# Shaping a minibinder against a Pontibacter STAS/SEC14 domain-containing protein

The surface covered by the binder was a largely helical face of a STAS/SEC14 domain-containing protein from Pontibacter, where exposed aromatic and aliphatic side chains lay among acidic and amide groups. The binder was an 80-residue miniprotein.

Target sequence: MSSETHDFLLLTLHKEEQLLRSQWLRNVTSAEYREGVKVLKNCIVQHEIELWLTDSRLLDTILFADQQWLKREIGPLFKSSSLQRIARVLTEDVFNYIWLENIVQQIKEEHEVTVELAQFSSLEAAFDWLRME

Starting binder: MSKKDEYLEKLEELVKELGIDMEEFEKFKEMFREFGNLTKEEIVKFAVIFIYFMLNGKFVVAWNEEKAKKIAKKIRKKFN

Modelled complex:
């Protein structure tokens, strides 16, 4: 996607699997984070993505305000989209792990949820989980 | 008055008994301050995740359900 290429976010489509791999290439500002999430959301809808791997290993914990924004922005995808599973890959940082668990819990309280989300410390484990039948 | 604060005080006792780094527990408490109101079960869930990680380190890939259940029992005992 040449006109939508950002130096902080890489998208790889595995169209035969309906799988999107996204990779944050560096830490980002709030504006960059929100722009990247919108790009990802549009890609998921456009390509009817079922399996989403988001590699966040180079991304620090985002600000609480951005966590709440993320909840509002992505929450509808958990209710009504093609998504079946989301795998987030992160470094072993318990606080980075817990904030997303909190956001997912809030989404489940506000919406009917059909998507499974799990967090991993390796790409291999994340891909294995996404591809389980 | 805050149930969350009462649970955090009881958790502090457990965290000390387990030998967990209190600087890390202070970070946990700060994060909880931002989360707003949580049910008892949500507090137990996040406390299990925190304590599990502090005791086992690089656990993320190999979550052990039996260890997590033991930690949950200890937390609930502190909560009554």
């Amino acid at each position: 996607m040449s006109s939508e290429t950002h130096d902080f976010l890489l998208l790889t489509l595995h169209k035969e699997e309906q799988l999107l791999r996204s990779q944050w290439l560096r830490n980002v500002t709030s504006a960059e984070y929100r722009e990247g999430v919108k790009v990802l959301k549009n890609c998921i809808v456009q390509h009817e993505i079922e399996l989403w791997l988001t590699d966040s290993r180079l991304l620090d914990t985002i600000l609480f305000a951005d966590q709440q924004w993320l909840k509002r922005e992505i929450g509808p995808l958990f209710k009504s989209s093609s998504l079946q599973r989301i795998a987030r890959v992160l470094t072993e940082d318990v606080f980075n792990y817990i904030w997303l668990e909190n956001i997912v819990q809030q989404i489940k309280e506000e919406h009917e949820v059909t998507v499974e989300l799990a967090q991993f410390s390796s790409l291999e484990a994340a891909f294995d989980w996404l591809r389980m039948e | 008055m805050s149930k969350k604060d009462e649970y955090l005080e009881k958790l502090e006792e457990l965290v000390k008994e387990l030998g967990i780094d209190m600087e890390e527990f202070e970070k946990f408490k700060e994060m909880f301050r931002e989360f707003g109101n949580l049910t008892k079960e949500e507090i137990v869930k996040f406390a299990v995740i925190f304590i599990y990680f502090m005791l086992n380190g690089k656990f993320v890939v190999a979550w052990n359900e039996e260890k997590a259940k033991k930690i949950a029992k200890k937390i609930r005992k502190k909560f009554n």

In the starting model, the binder's second and third helices lay across the target's V94, F95, Y97 and I98. The target's E101, N102, Q105 and E109 continued this surface in one direction, and its loop residues E92 and D93 in the other. Every structure described here, and every gain, loss or tie, was estimated by computation rather than measured. In each round, changes were made to the best design so far and judged against it.

## 1. V60G

As long as V60G was included, the binder was predicted to outbind the starting design, and the change was kept. In the binder's loop, V60 had grazed the target's Y97, whereas glycine lightly touched its Q119 and F120. Removing the branched side chain may have let the loop settle differently, although such faint contacts explain little.

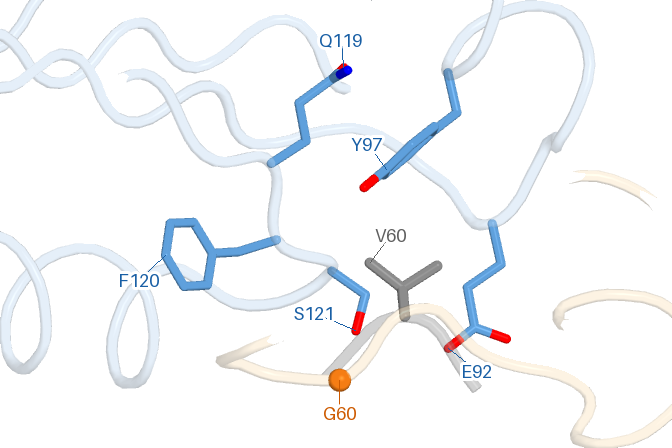
V60G near the target's Y97, Q119 and F120, with the old side chain in gray, the new one in orange and target residues in blue. Each close-up shows one of several predicted models, with close polar atoms joined by dashes; the text goes by what most predictions agree on, which may be fewer bonds.

## 2. M31Q

Checked in silico, M31Q looked like a severe downgrade. M31, in the binder's second helix, had rested against the target's F95 and I98, and with glutamine no reliable complex emerged. The two side chains are similar in length, so the likely cause was a polar amide on a hydrophobic surface.

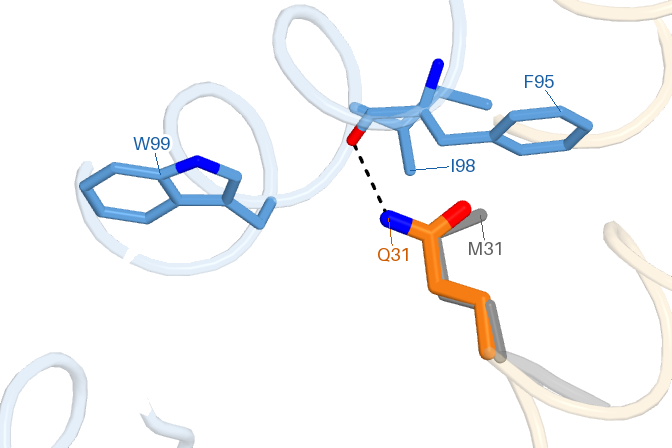
M31Q beside the target's F95, I98 and W99.

## 3. E24D/F28D/I49L/V61P

The predicted effect of E24D/F28D/I49L/V61P on binding was strongly detrimental, and the binder could not be placed with confidence. Its F28 had covered the target's F95 and I98, while I49 had met Y97 and I98, V61 had met F120 and A125, and E24 had brushed F95. Exchanging the F28 ring for a carboxylate was a plausible cause, but no change was tested alone.

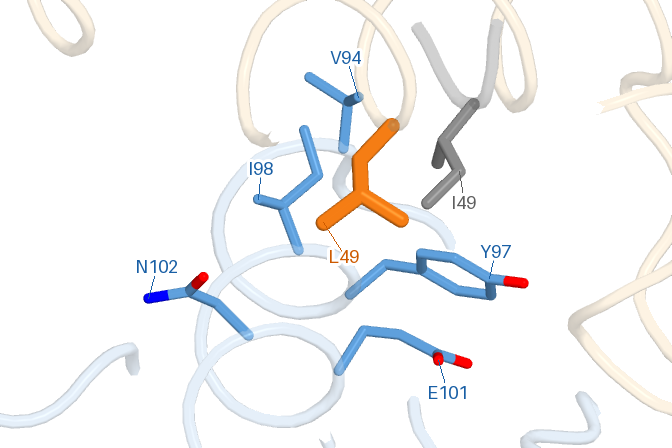
I49L with the target's V94, Y97, I98 and E101.

## 4. E24R/F35K/E42Y/F50N

With E24R/F35K/E42Y/F50N included, the binder was expected to fall far short of the best design so far. No dependable binding mode was found. The binder's F35 had contacted the target's F64, I98, W99 and N102, and F50 had leaned on F95, so making both polar probably removed important hydrophobic cover. The changes at E24 and E42, near the target's F95 and Q105 respectively, may also have contributed.

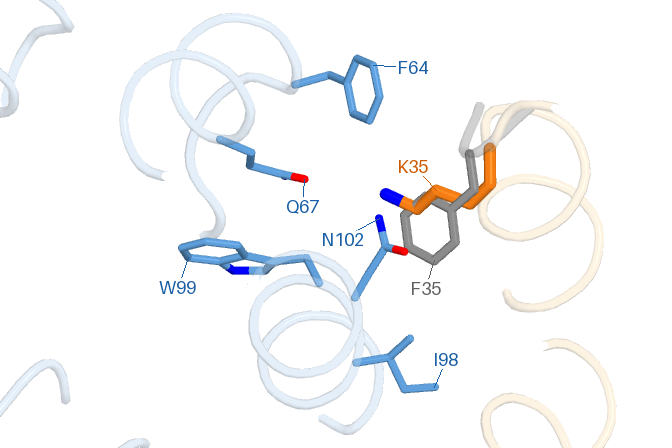
F35K, with the variant superposed on the earlier pose, near the target's F64, I98, W99 and N102.

## 5. K45I/F46P/F50S

In silico, K45I/F46P/F50S looked like a major downgrade, leaving the binder's position unresolved. In its third helix, K45 had formed a salt bridge to the target's E101 and a hydrogen bond to Q105. F46 had lain on the target's I98, E101 and N102, and F50 on F95. Besides removing these side chains, the variant introduced a proline, which may have distorted the helix.

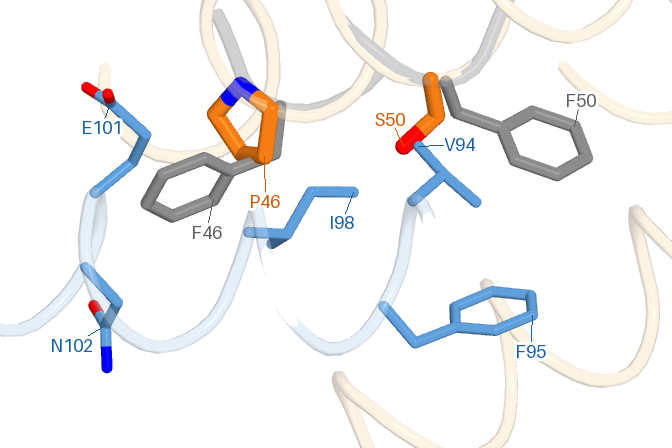
F46P and F50S, overlaid on the earlier pose, with the target's F95, I98, E101 and N102.

## 6. M31E

The computed effect of M31E on binding was sharply detrimental. Methionine's contacts with the target's F95 and I98 gave way to an uncertain complex, as they had with glutamine. Burying a carboxylate is costly, and the two single changes together suggested that this position needed a nonpolar side chain.

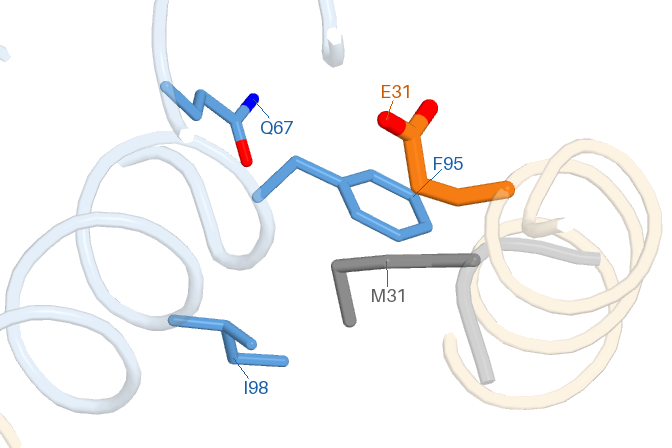
M31E near the target's Q67, F95 and I98.

## 7. M31V/E34W/F50I/V61Y

As long as it carried M31V/E34W/F50I/V61Y, the binder was predicted to underperform badly, with no trustworthy placement on the target. M31 and F50 had both reached the target's F95, and their shorter, β-branched replacements may have fitted poorly despite being hydrophobic. Large rings also replaced E34, near the target's F64, and V61, against its F120 and A125, so crowding was another possibility.

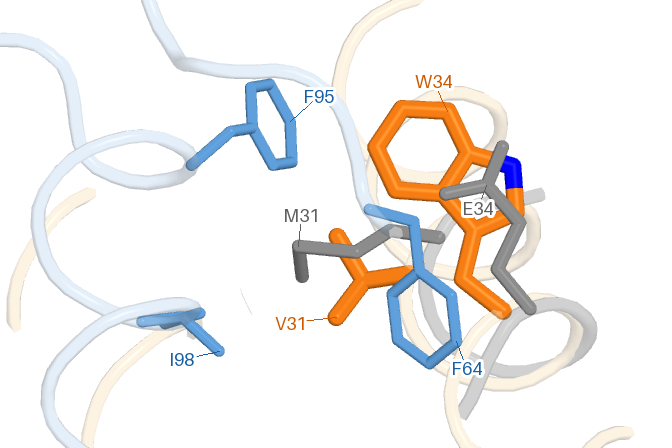
E34W and M31V, superposed on the earlier pose, beside the target's F64, F95 and I98.

## 8. E34Q/F59M/V61P

Checked computationally, E34Q/F59M/V61P looked like a large upgrade, and all three changes were carried forward. The neutral Q34 settled against the target's F64, which glutamate had only grazed. In the loop, M59 retained phenylalanine's contacts with the target's E92, D93, V94 and Y97 but not L90, and P61 stayed on F120 while leaving A125. The backbone of the binder's G60 gained a hydrogen bond to the target's Y97. Proline may have steadied the loop, although the gain belonged to the set.

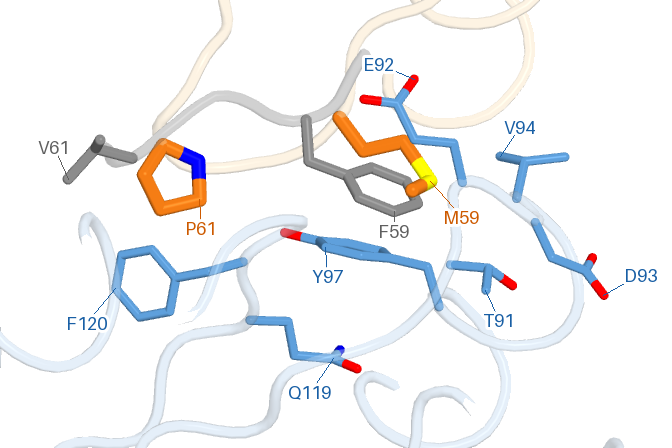
F59M and V61P with the target's E92, D93, V94, Y97 and F120.

## 9. E42H/F46T/F53N/K58Y

The modelled effect of E42H/F46T/F53N/K58Y was highly detrimental, and no convincing complex formed. Small polar residues replaced F46, which had covered the target's I98, E101 and N102, and F53, which had covered E92 and V94. Losing these rings seemed a likelier cause than changing E42, beside the target's Q105, or K58, which had no consistent partner.

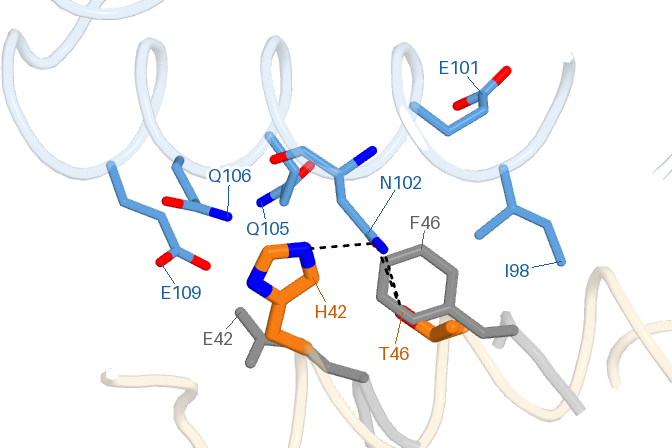
E42H and F46T along the target's I98, E101, N102, Q105 and E109.

## 10. E24Q/F32M/R33E/E42Q

With E24Q/F32M/R33E/E42Q in place, the binder was predicted to outbind the best design so far, and it took over that role. E42 had held a negative charge near the target's E109, whereas glutamine hydrogen-bonded to E109 and still rested on Q105. The binder's Q24 continued to skim F95, M32 newly brushed I98, and position 33 remained without a regular target contact. Relief of charge repulsion was a reasonable explanation, though it was not isolated.

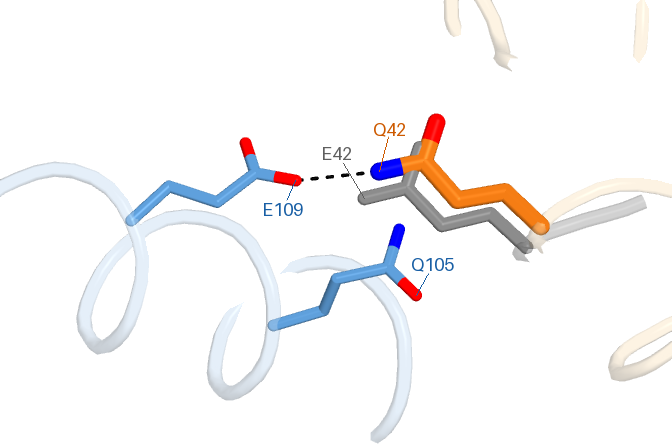
E42Q beside the target's Q105 and E109.

## 11. F53E

Examined in silico, F53E looked like a steep downgrade. The ring had lain against the target's E92 and V94. Glutamate still reached V94 but brought a like charge close to E92, and the binder's M59 lost contact with the target's D93. Repulsion probably compounded the loss of the aromatic surface.

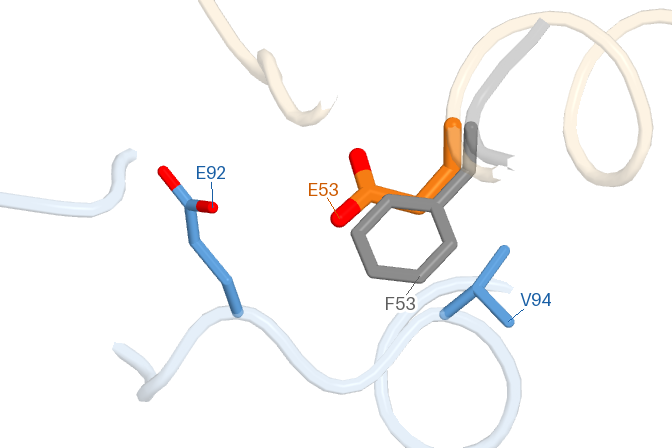
F53E next to the target's E92 and V94.

## 12. Q24M/F53L/G57S

The predicted effect of Q24M/F53L/G57S on binding was detrimental. M24 made fuller contact with the target's F95, and S57, like glycine, only grazed E92. L53 kept the target's V94 but exchanged E92 for Y97. Nearby, the binder's M59 left D93 and V94 and reached L90, while I49 gained E101 and F50 gained V94. These new contacts apparently did not repay the disturbance around the target's loop.

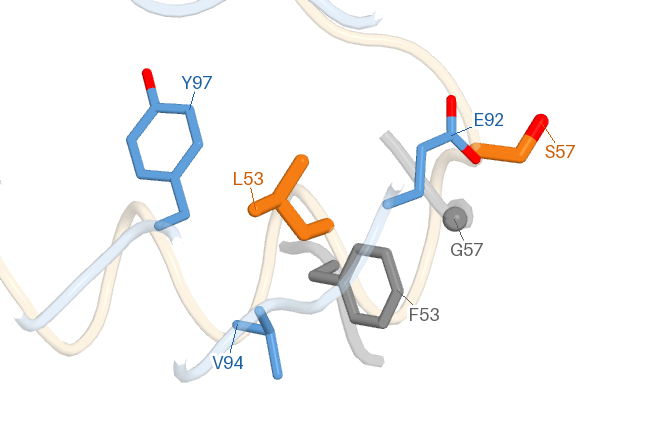
F53L and G57S with the target's E92, V94 and Y97.

## 13. F46Y

As long as F46Y was included, the binder was expected to track the best design so far closely, and the change was not adopted. Tyrosine preserved the ring's contacts with the target's I98, E101 and N102 and added a hydrogen bond to N102. That bond may merely have offset the cost of taking the hydroxyl out of water.

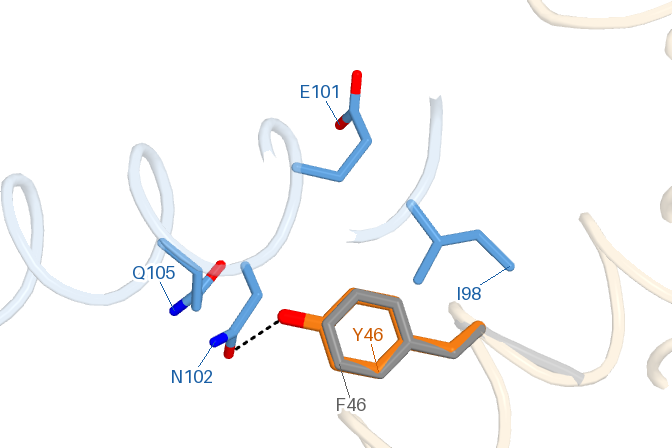
F46Y against the target's I98, E101, N102 and Q105.

## 14. M31L/Q42E/K45R/F50W

Checked in silico, M31L/Q42E/K45R/F50W looked like a substantial downgrade, and the binder shifted on the target. L31 retained the target's F95 and I98, but E42 lost Q105 and E109, R45 moved the salt bridge from E101 to E109, and W50 met I98 instead of F95. The binder's I49 and F53 gained contacts, while its K27, F28 and Q34 parted from the target's F95, I98 and F64, respectively. The bulkier tryptophan or the redirected salt bridge could have driven the displacement.

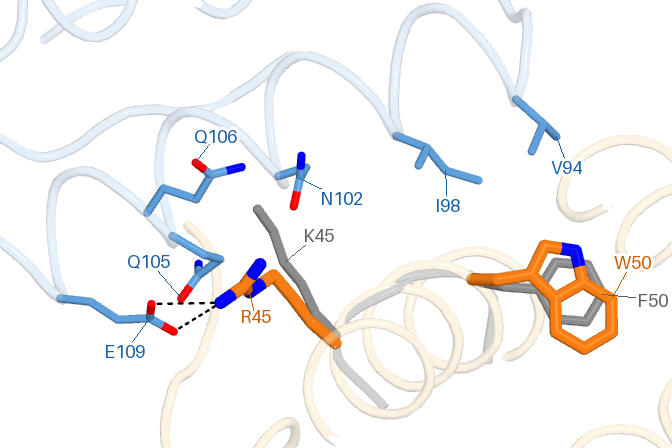
K45R and F50W, with the old binder overlaid on the new pose, near the target's V94, I98, Q105 and E109.

## 15. F53L

The computed effect of F53L alone was strongly detrimental. Leucine again traded the target's E92 for Y97, and the binder's F50 gained V94. In the binder's loop, M59 lost the target's D93 and V94, and P61 lost F120. The phenylalanine ring thus appeared to support the loop's placement. The milder loss in round 12 suggested that Q24M, G57S or both had partly compensated.

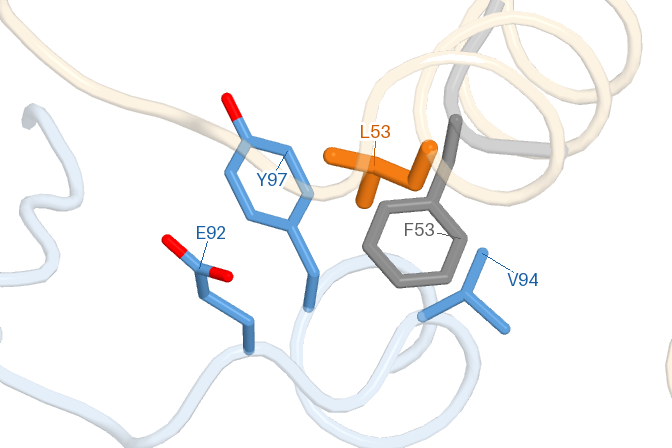
F53L beside the target's E92, V94 and Y97.

## 16. Q34Y/F35M/F46D/G57I

With Q34Y/F35M/F46D/G57I included, the binder was predicted to underperform by a wide margin, and its position could not be established. Aspartate replaced the F46 ring beside the target's hydrophobic I98 and acidic E101, probably suiting neither. The other changes put further contacts at risk: Q34 on the target's F64, F35 on I98 and N102, and G57 faintly on E92.

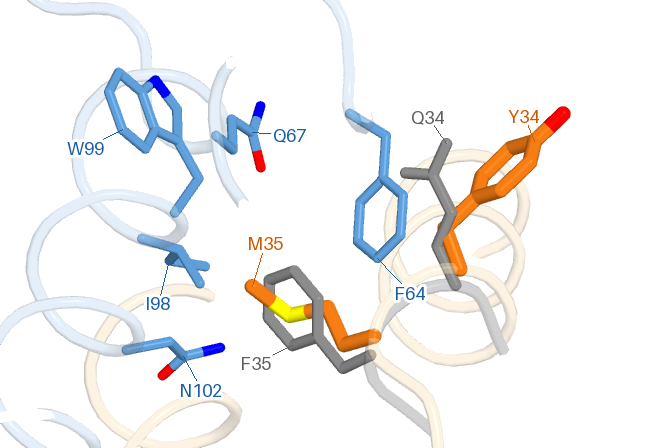
F35M and Q34Y near the target's F64, I98, W99 and N102.

## 17. K27R/F28Y/Q42L

In silico, K27R/F28Y/Q42L looked like a wash, and it was not retained. R27 and Y28, both conservative replacements, kept their respective contacts with the target's F95 and I98. L42 remained against the target's Q105 without the hydrogen bond to E109, suggesting that this bond was dispensable in this combination.

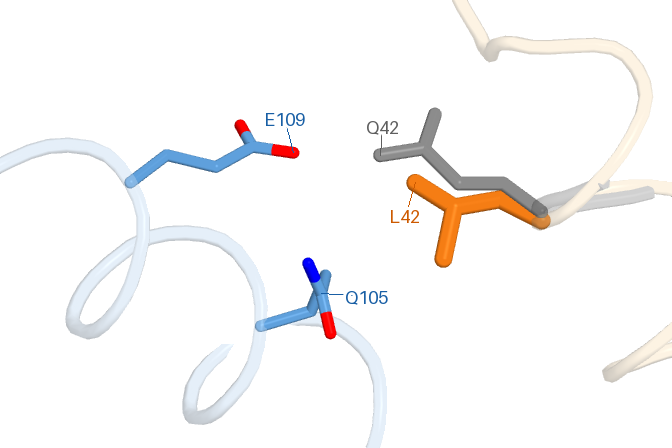
Q42L with the target's Q105 and E109.

## 18. Q42E/M59F/G60P

The predicted effect of Q42E/M59F/G60P on binding was neutral, and the best design so far stood. E42 restored the like charge near the target's E109, and F59 exchanged V94 for L90. The binder's P60 still grazed Y97, while P61 lost F120. These contacts did not readily explain a tie, which cautioned against crediting the earlier gains to Q42 or M59 alone.

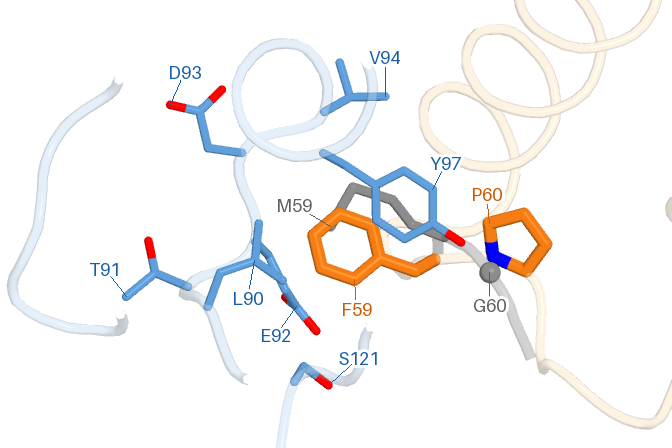
M59F and G60P among the target's L90, E92, D93, V94 and Y97.

## The final design and what the target favored

The best design overall came from round 10. It carried E24Q/F32M/R33E/E34Q/E42Q/F59M/V60G/V61P and was predicted to bind far better than the starting design.

Final binder: MSKKDEYLEKLEELVKELGIDMEQFEKFKEMMEQFGNLTKEQIVKFAVIFIYFMLNGKMGPAWNEEKAKKIAKKIRKKFN

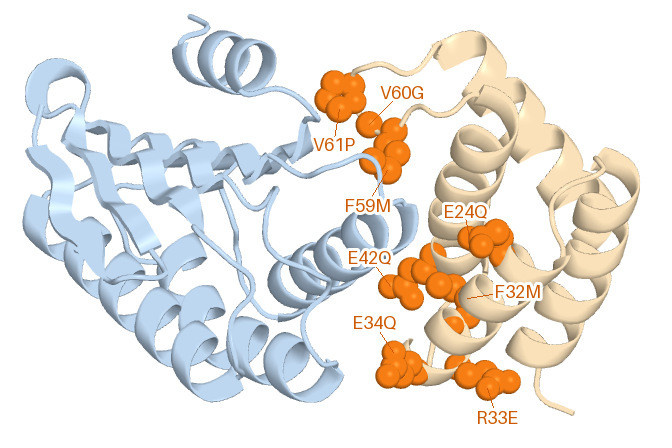
The final complex, with the target in pale blue, the binder in pale orange and side chains that differ from the start as orange spheres.

The predictions favored keeping a hydrophobic cover over the target's V94, F95, Y97 and I98, supplied by the binder's F28, M31, F35, F46, I49, F50 and F53. Single changes gave the firmest evidence: position 31 preferred methionine to glutamine or glutamate, position 53 preferred phenylalanine even to leucine, and position 46 accepted either phenylalanine or tyrosine. Support for the others came only from combined changes, in one of which tyrosine was tolerated at position 28.

The computed gains arose around this core. Favored designs had an uncharged Q34 against the target's F64, a loop with methionine or phenylalanine at 59, glycine or proline at 60 and proline at 61, and K45 retained to pair with the target's E101. A neutral residue at 42 suited the target's Q105 and E109, although glutamate was tolerated in one combination. The predictions disfavored charged or small polar residues in the core and an acid at position 53 facing the target's E92, along with combinations that put proline in the third helix or replaced F50 with anything smaller or bulkier.